Antibody Fv variants against the flagellar chaperone FliS

The target was FliS from Bacillota, a secretion chaperone that binds flagellin before its export. The modelled site spanned helices and an adjoining loop, with a mixture of nonpolar and charged side chains.

Target sequence: MDARGYQQYKQQSINSMTPGELLMLLYDELVKRSTLASIALEKQDWTTFEGALDRCIDIVNYLDETLDHKYPISHDLSRMYDYFTYELGRIKVGRNKKELERVRPMLADMRDAFRAAEKGGDASQEKQA

Starting Fv: VH: QVQLQESGPGLVKPSETLSLTCTVSGFSIEFYVLHWVRQAPGKGLEWLGVILLLGSTDYNTPFTSRLTISVDTSKNQFSLKLSSVTAADTAVYYCARSYKKGLEHWGQGTLVTVSS VL: EIVLTQSPDFQSVTPKEKVTITCRASQSVGSYLHWYQQKPDQSPKLLIKHASTLLSGIPSRFSGSGSGTDFTLTINSLEAEDAATYYCQQSDNNSYTFGQGTKLEIK

Modelled complex:
Amino acid sequence: MDARGYQQYKQQSINSMTPGELLMLLYDELVKRSTLASIALEKQDWTTFEGALDRCIDIVNYLDETLDHKYPISHDLSRMYDYFTYELGRIKVGRNKKELERVRPMLADMRDAFRAAEKGGDASQEKQA
Amino acid sequence: QVQLQESGPGLVKPSETLSLTCTVSGFSIEFYVLHWVRQAPGKGLEWLGVILLLGSTDYNTPFTSRLTISVDTSKNQFSLKLSSVTAADTAVYYCARSYKKGLEHWGQGTLVTVSS
Amino acid sequence: EIVLTQSPDFQSVTPKEKVTITCRASQSVGSYLHWYQQKPDQSPKLLIKHASTLLSGIPSRFSGSGSGTDFTLTINSLEAEDAATYYCQQSDNNSYTFGQGTKLEIK
């Protein structure tokens, strides 16, 4: 399903959306915005660069906020989210291409793990326990 | 700079619907977890519910049949509707934003009285 | 549903003394327990989050401890301005719960 089809599904199912559908949307947006930050950095478009990273930080903070701490893996995920917000903040201030390109694959790996769990039928905020 | 402000009628008749709006500023409403909390006169705090990304909601169990929380991202507002009110619904109503699961930012509250 | 029970419901205290307020959860909430202060005609104010993390601008005489089901808010040397009602709140998931409150008055 492409981004347009996902957005239409989202709009039609707001009150019936499962946590896994929300997580998939957020992870896709996170990776998309981190890619936008990389492009903006190359162009020295600092307004777009900072806006894209601010959005990434907002998304990661939201993911952390909505973790279900009944599951032990949530503590590992929370530490990972703290690491991402710290690194993205440093990258924003330092405008560091090398650090951005180190962190972006880690964000994409997290999205890919969520997508695999979503296909398993019971997607959650956490990867499988 | 983060601000939340409740607005709506201060008086509602029994059996009618209580309707409140929270207007926010200093942040983008769509990526934050937002709450309604109330406090009857002389009583404790009572969590009503939360609205999440894209309008997904969770309500405190006693209110699931009467409560609707909704969001209008274009206006930076989210709203509360509580149907079939009685005198027991007289309270100060607060909107709030959580961060790391603590309610760090609160509106000033608005008193709603349910009376004939 | 997680129920939070505070103790005591009310306490009258002499200034400069140590005050302890407890909060017990009906099941484990880990460290996802927060403390609020509310003065008359004011919104609640977050004092401590995650059991023991003091928010910026809160006096160091306030401290929190505990995990799981048993939590404590401590005021080490009570000031007159600390007269207020105190609430604990759990947030182990998206279903939030407040304790019934502890009213603290100055003798």
């Amino acid at each position: 399903m492409d981004a347009r089809g996902y957005q239409q599904y989202k709009q039609q199912s707001i009150n019936s959306m499962t946590p896994g559908e929300l997580l998939m949307l957020l992870y896709d947006e996170l990776v998309k915005r981190s890619t936008l930050a990389s492009i903006a950095l190359e162009k020295q478009d600092w307004t777009t660069f900072e806006g894209a990273l601010d959005r990434c930080i907002d998304i990661v903070n939201y993911l952390d906020e909505t973790l279900d701490h009944k599951y032990p893996i949530s503590h590992d995920l929370s530490r990972m989210y703290d690491y991402f917000t710290y690194e993205l903040g440093r990258i924003k201030v330092g405008r560091n291409k090398k650090e951005l390109e180190r962190v972006r694959p880690m964000l994409a790996d997290m999205r890919d793990a969520f997508r695999a769990a979503e296909k398993g039928g019971d997607a959650s905020q956490e990867k499988q326990a | 700079q983060v601000q939340l402000q409740e607005s709506g009628p201060g008086l509602v008749k029994p059996s009618e619907t209580l309707s409140l709006t929270c207007t926010v500023s200093g942040f983008s409403i769509e990526f934050y977890v937002l709450h309604w909390v109330r406090q009857a006169p002389g009583k404790g705090l009572e969590w009503l519910g939360v609205i999440l990304l894209l309008g997904s909601t969770d309500y405190n169990t006693p209110f699931t049949s009467r409560l609707t929380i909704s969001v209008d991202t274009s206006k930076n507002q989210f709203s509360l509707k509580l149907s079939s009110v009685t005198a027991a619904d007289t309270a100060v109503y607060y909107c709030a934003r959580s961060y790391k699961k603590g309610l760090e930012h609160w509106g000033q509250g608005t008193l709603v009285t349910v009376s004939s | 549903e997680i129920v939070l029970t505070q103790s005591p419901d009310f306490q009258s205290v002499t200034p400069k003394e140590k005050v302890t307020i407890t909060c017990r959860a009906s099941q484990s909430v880990g460290s996802y327990l927060h403390w609020y202060q509310q003065k008359p005609d004011q919104s609640p104010k977050l004092l401590i989050k995650h059991a023991s993390t003091l928010l910026s601008g809160i006096p160091s005489r306030f401290s929190g401890s505990g995990s799981g089901t048993d939590f404590t808010l401590t005021i080490n040397s009570l000031e007159a301005e600390d007269a207020a009602t105190y609430y604990c709140q759990q947030s182990d998931n998206n279903s939030y719960t407040f304790g019934q409150g502890t009213k603290l008055e100055i003798k």

All structures were predicted, and every binding outcome was computed from their interfaces rather than measured. Residues are numbered sequentially along each chain, not by an antibody scheme. The starting Fv, the first incumbent, could not be placed reliably on FliS.

The first design changed heavy-chain lysine 100 to leucine in CDR-H3 and came out behind in the prediction. The mutation removed a positive charge, but neither version had a dependable pose, so contacts could not explain the result. Lysine stayed.

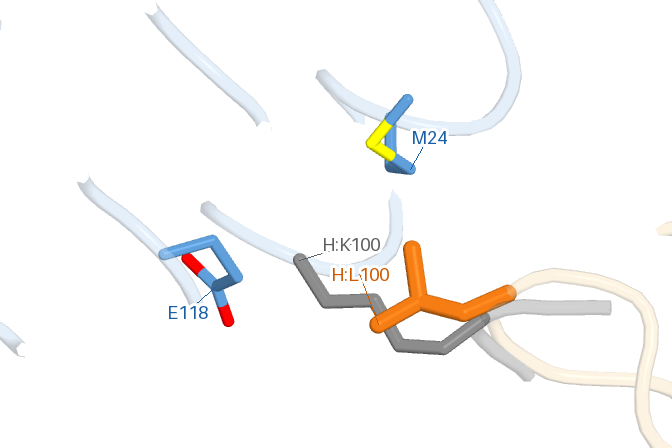
Heavy-chain lysine 100 (gray) to leucine (orange) with target Met24 and Glu118 (blue), the old binder laid onto the new pose. Only one of the repeated predictions is pictured each time, with dashes for its possible hydrogen bonds; the text follows the consensus of the predictions, so the two can differ.

Mutating light-chain asparagine 93 to phenylalanine in CDR-L3 was predicted to strengthen binding. The Fv now took a defined position, with the new ring against target Thr66, Leu67 and Asp68. Its broad nonpolar surface probably covered this loop better than a small amide could. This design became the incumbent.

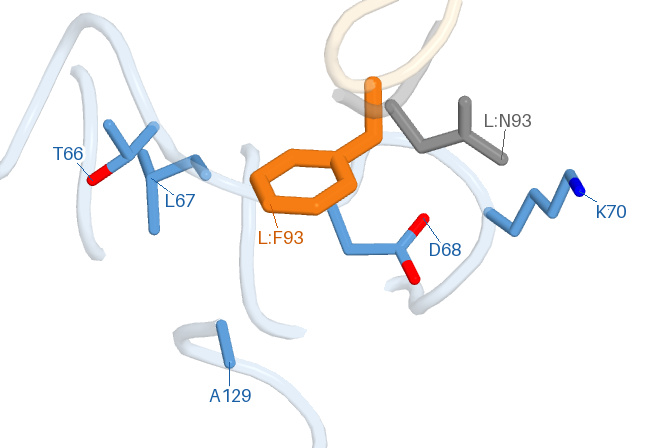
Light-chain asparagine 93 to phenylalanine, with target Thr66, Leu67, Asp68 and Lys70.

Heavy-chain phenylalanine 31 to tryptophan, in CDR-H1, was predicted to weaken binding. Phenylalanine had nestled among target Leu26, Arg55, Asp58 and Ile59, whereas the variant's placement was uncertain. The larger indole may not have fitted there, and phenylalanine was retained.

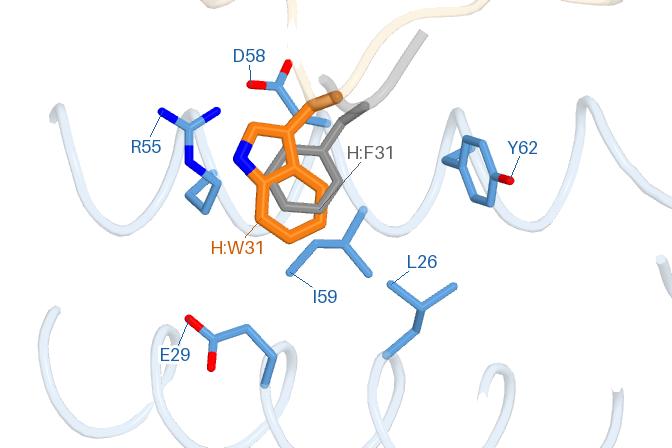
Heavy-chain phenylalanine 31 to tryptophan, with target Leu26, Arg55, Asp58 and Ile59.

The next design combined heavy-chain lysine 100 to asparagine with light-chain tyrosine 96 to arginine, in CDR-L3, and fell behind in the prediction. In the incumbent, the lysine formed salt bridges with target Asp64 and Asp82 and a backbone hydrogen bond to Glu65, which also hydrogen-bonded to the tyrosine. The variant had no reliable pose. Lost charge pairing was a plausible cause, although the mutations' effects could not be separated. Neither was kept.

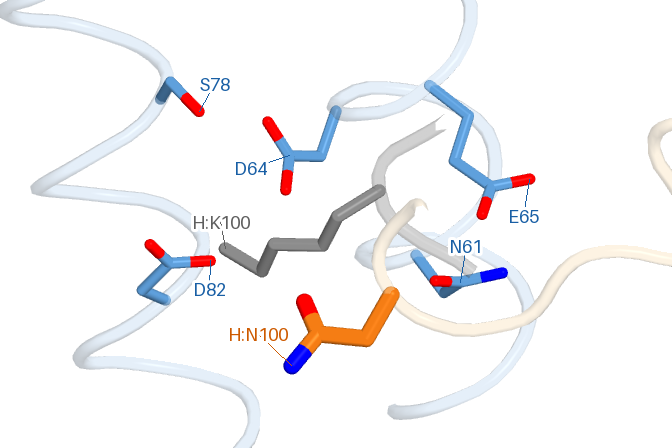
Heavy-chain lysine 100 to asparagine, with target Asp64, Glu65 and Asp82.

Heavy-chain glutamate 30 to leucine, in CDR-H1, together with light-chain phenylalanine 93 to asparagine, came out far behind in the prediction. The glutamate had only grazed target Arg55, while the phenylalanine had rested on Thr66, Leu67 and Asp68. Without them, no trustworthy pose remained. Undoing the earlier gain probably explained part of the drop, but the glutamate mutation was not tested alone. Both were discarded.

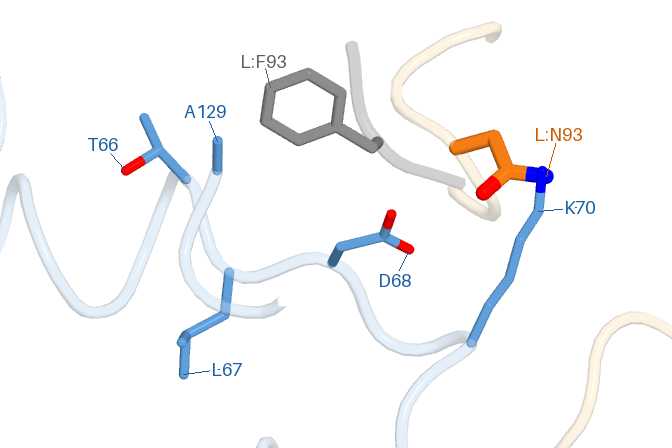
Light-chain phenylalanine 93 to asparagine, laid onto the earlier pose, with target Thr66, Leu67 and Asp68.

Changing heavy-chain lysine 100 to arginine weakened predicted binding. The charge was preserved, yet the arrangement that paired lysine with target Asp64 and Asp82 gave way to an uncertain one. Positive charge alone thus seemed insufficient, and lysine's compact amine may have suited this acidic patch better than a wide guanidinium group. The incumbent stood.

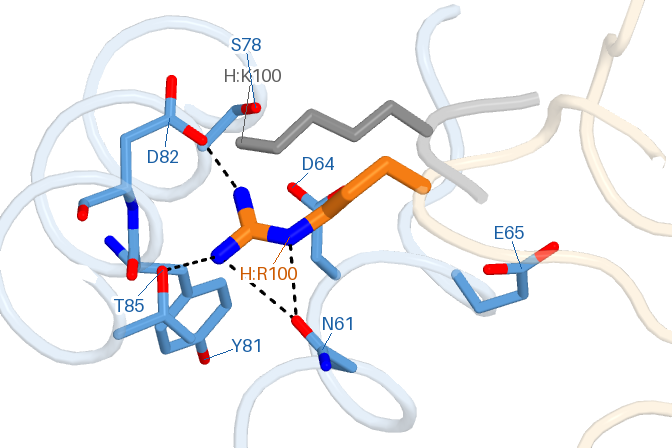
Heavy-chain lysine 100 to arginine, with target Asp64, Glu65, Ser78 and Asp82.

Heavy-chain leucine 53 to lysine, in CDR-H2, was predicted to weaken binding sharply. Leucine had lain against target Leu22, Leu26 and Tyr62, with a backbone hydrogen bond to that tyrosine. The variant could not be positioned with confidence, probably because burying a charge in this hydrophobic patch was costly. Leucine was kept.

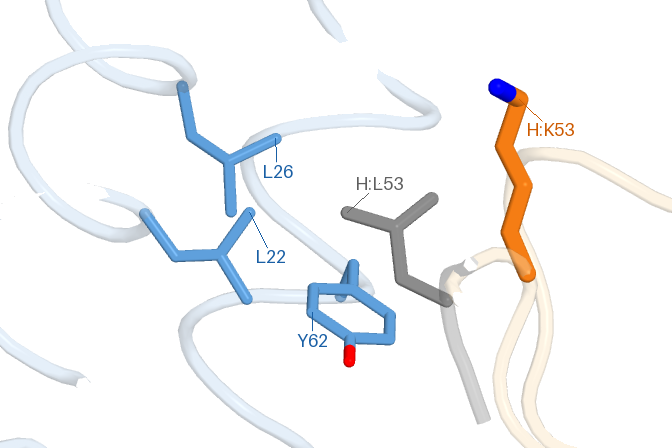
Heavy-chain leucine 53 to lysine, laid onto the earlier pose, with target Leu22, Leu26 and Tyr62.

Also in CDR-H2, heavy-chain serine 56 to arginine came out ahead in the prediction. Serine had made no consistent contact, whereas arginine brushed target Met17 and Leu22. Its length may have let it reach the edge of the hydrophobic patch while leaving its charge exposed, though such light contact was only a partial explanation. The mutation was carried forward.

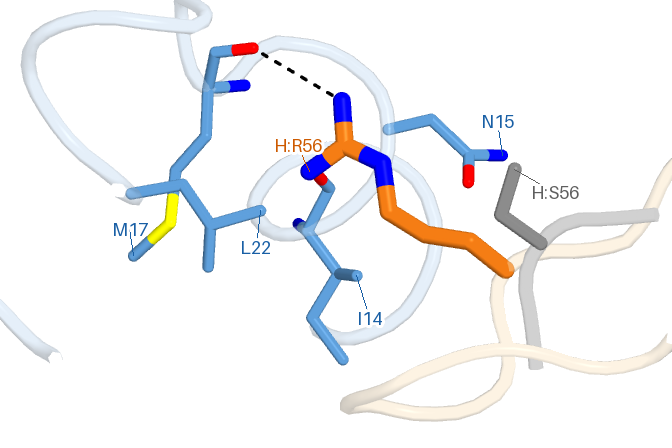
Heavy-chain serine 56 to arginine, with target Ile14, Asn15, Met17 and Leu22.

On this new incumbent, light-chain phenylalanine 93 to asparagine left predicted binding about level. The ring had by now been leaning only on target Asp68, and asparagine made glancing contact with Lys70. Phenylalanine apparently mattered less once heavy-chain Arg56 was present. The incumbent, with its phenylalanine, remained.

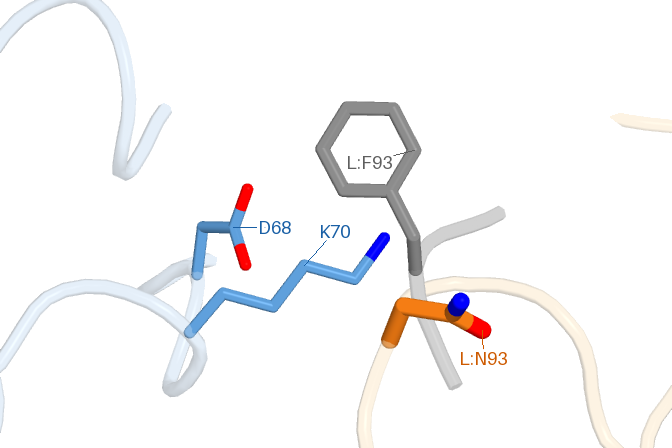
Light-chain phenylalanine 93 to asparagine, with target Asp68 and Lys70.

Heavy-chain tyrosine 99 to arginine, in CDR-H3, strengthened predicted binding and was adopted. Tyrosine had pressed against target Asn61, while arginine only skimmed Asn61 and Glu65. Packing therefore did not account for the gain, which may have reflected general attraction to this acidic stretch of FliS.

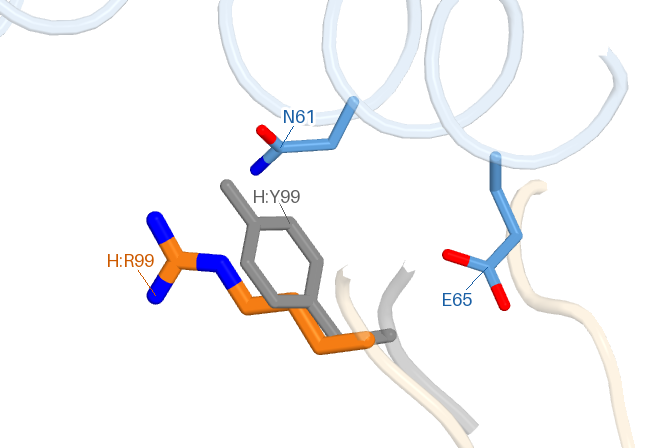
Heavy-chain tyrosine 99 to arginine, with target Asn61 and Glu65.

With light-chain aspartate 92 to serine, in CDR-L3, the design moved ahead in the prediction and became the incumbent. A marginal contact with target Lys70 was replaced by backbone-to-backbone hydrogen bonding with His69 and Lys70. The smaller, neutral residue may have let the main chains approach more closely. Elsewhere, heavy-chain Tyr32 lost its hydrogen bond to target Asp58, and heavy-chain Leu53 its packing against target Leu22.

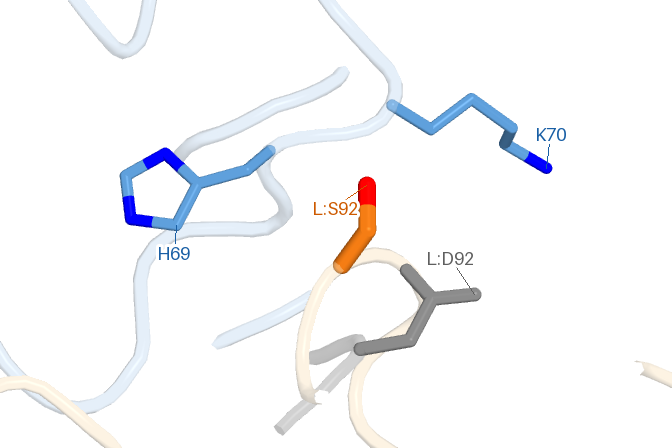
Light-chain aspartate 92 to serine, with target His69 and Lys70.

Heavy-chain tyrosine 32 to glutamine, in CDR-H1, was predicted to strengthen binding. Tyrosine had scarcely reached target Asp58 and Tyr62, whereas glutamine hydrogen-bonded to Asp58, perhaps because its flexible amide could orient more easily. Heavy-chain Phe31 gained contact with target Leu26, and heavy-chain Arg99 a salt bridge to target Asp58. Lost were the salt bridge from heavy-chain Glu30 to target Arg55 and the packing of heavy-chain Arg56 and light-chain Tyr32 against target Leu22 and His75, respectively. Glutamine was carried forward.

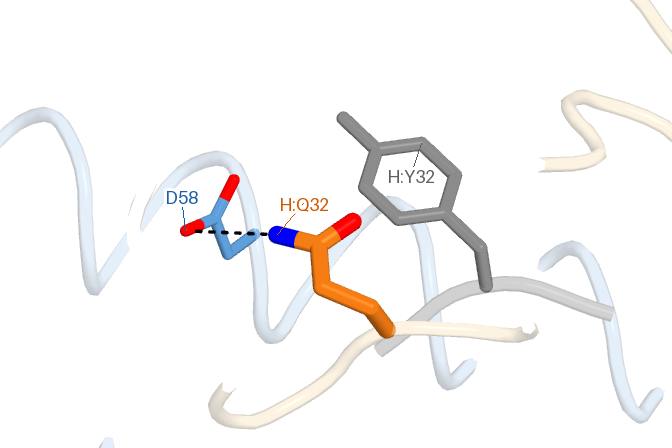
Heavy-chain tyrosine 32 to glutamine, with target Asp58.

A design pairing heavy-chain leucine 52 to arginine, in CDR-H2, with light-chain tyrosine 32 to leucine, in CDR-L1, came out ahead in the prediction. Each position kept its packing partner, target Tyr62 and His69 respectively. Heavy-chain Arg56 regained target Leu22, while heavy-chain Arg99 lost its salt bridge to target Asp58. These contacts offered no clear explanation, and neither mutation could be credited alone. Both entered the incumbent.

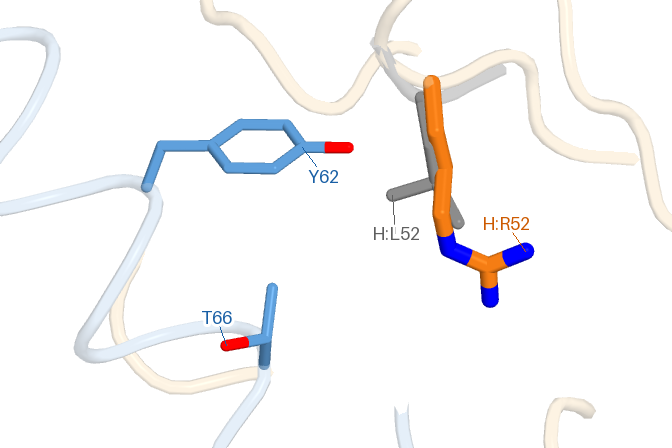
Heavy-chain leucine 52 to arginine, with target Tyr62 and Thr66.

Heavy-chain phenylalanine 31 to proline, combined with heavy-chain arginine 99 to tryptophan, was predicted to weaken binding greatly. Phenylalanine had contacted target Leu26, Glu29, Asp58 and Ile59, but in a shifted pose proline met only Tyr62. Tryptophan kept arginine's contact with target Asn61 and added Asp58. Heavy-chain Glu30, Arg56 and Lys100 lost their respective interactions with target Arg33, Leu22 and Ser78. Removing the phenyl ring, constraining the backbone or losing the charge could each have contributed. Neither mutation was retained.

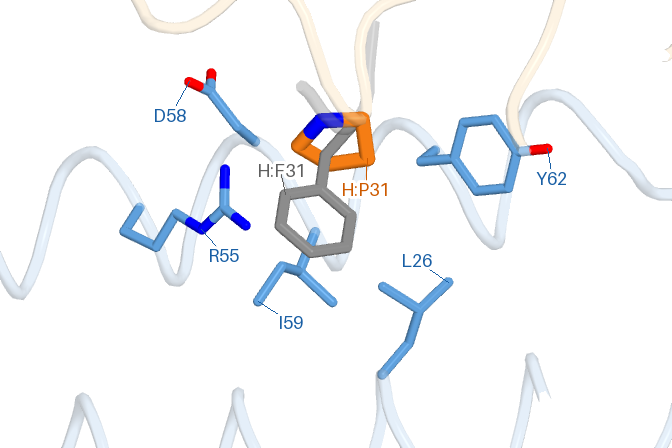
Heavy-chain phenylalanine 31 to proline with target Leu26, Asp58, Ile59 and Tyr62, the old binder laid onto the new pose.

The best design overall carried heavy-chain Gln32, Arg52, Arg56 and Arg99 with light-chain Leu32, Ser92 and Phe93. It came out far ahead of the start in the prediction, with a confidently modelled interface.

Final Fv: VH: QVQLQESGPGLVKPSETLSLTCTVSGFSIEFQVLHWVRQAPGKGLEWLGVIRLLGRTDYNTPFTSRLTISVDTSKNQFSLKLSSVTAADTAVYYCARSRKKGLEHWGQGTLVTVSS VL: EIVLTQSPDFQSVTPKEKVTITCRASQSVGSLLHWYQQKPDQSPKLLIKHASTLLSGIPSRFSGSGSGTDFTLTINSLEAEDAATYYCQQSSFNSYTFGQGTKLEIK

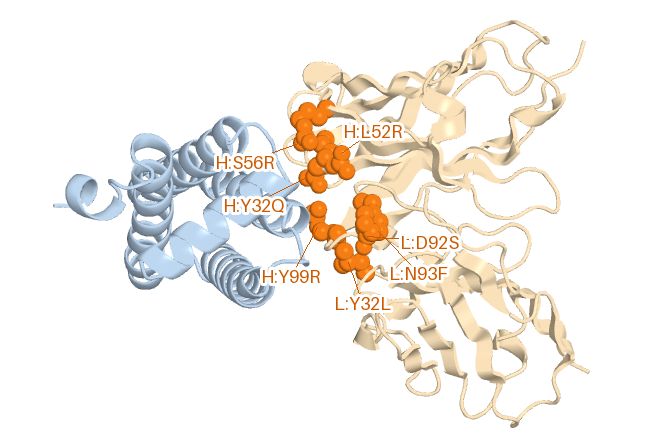
The final complex, with FliS pale blue, the Fv pale orange and side chains that differ from the start as orange spheres.

Overall, the predictions favored an interface carried mainly by the heavy chain. Its Phe31 and Leu53 supplied nonpolar side chains for the target surface around Leu22, Leu26, Ile59 and Tyr62, flanked by heavy-chain Val33, Leu54, Arg52 and Arg56. The target's acidic residues favored positive or hydrogen-bonding heavy-chain partners: Lys100 for Asp64 and Asp82, Gln32 for Asp58, and Ser98 and the Lys101 backbone for Glu65. Arginine was preferred to tyrosine at heavy-chain 99, and heavy-chain Glu30 paired with target Arg33. Near the target loop, the predictions favored a small neutral residue at light-chain 92 and accepted leucine at light-chain 32, while the value of light-chain Phe93 depended on context. They disfavored a charge at heavy-chain 53, a larger ring at heavy-chain 31, proline there combined with tryptophan at heavy-chain 99, and every tested replacement of heavy-chain Lys100, even arginine.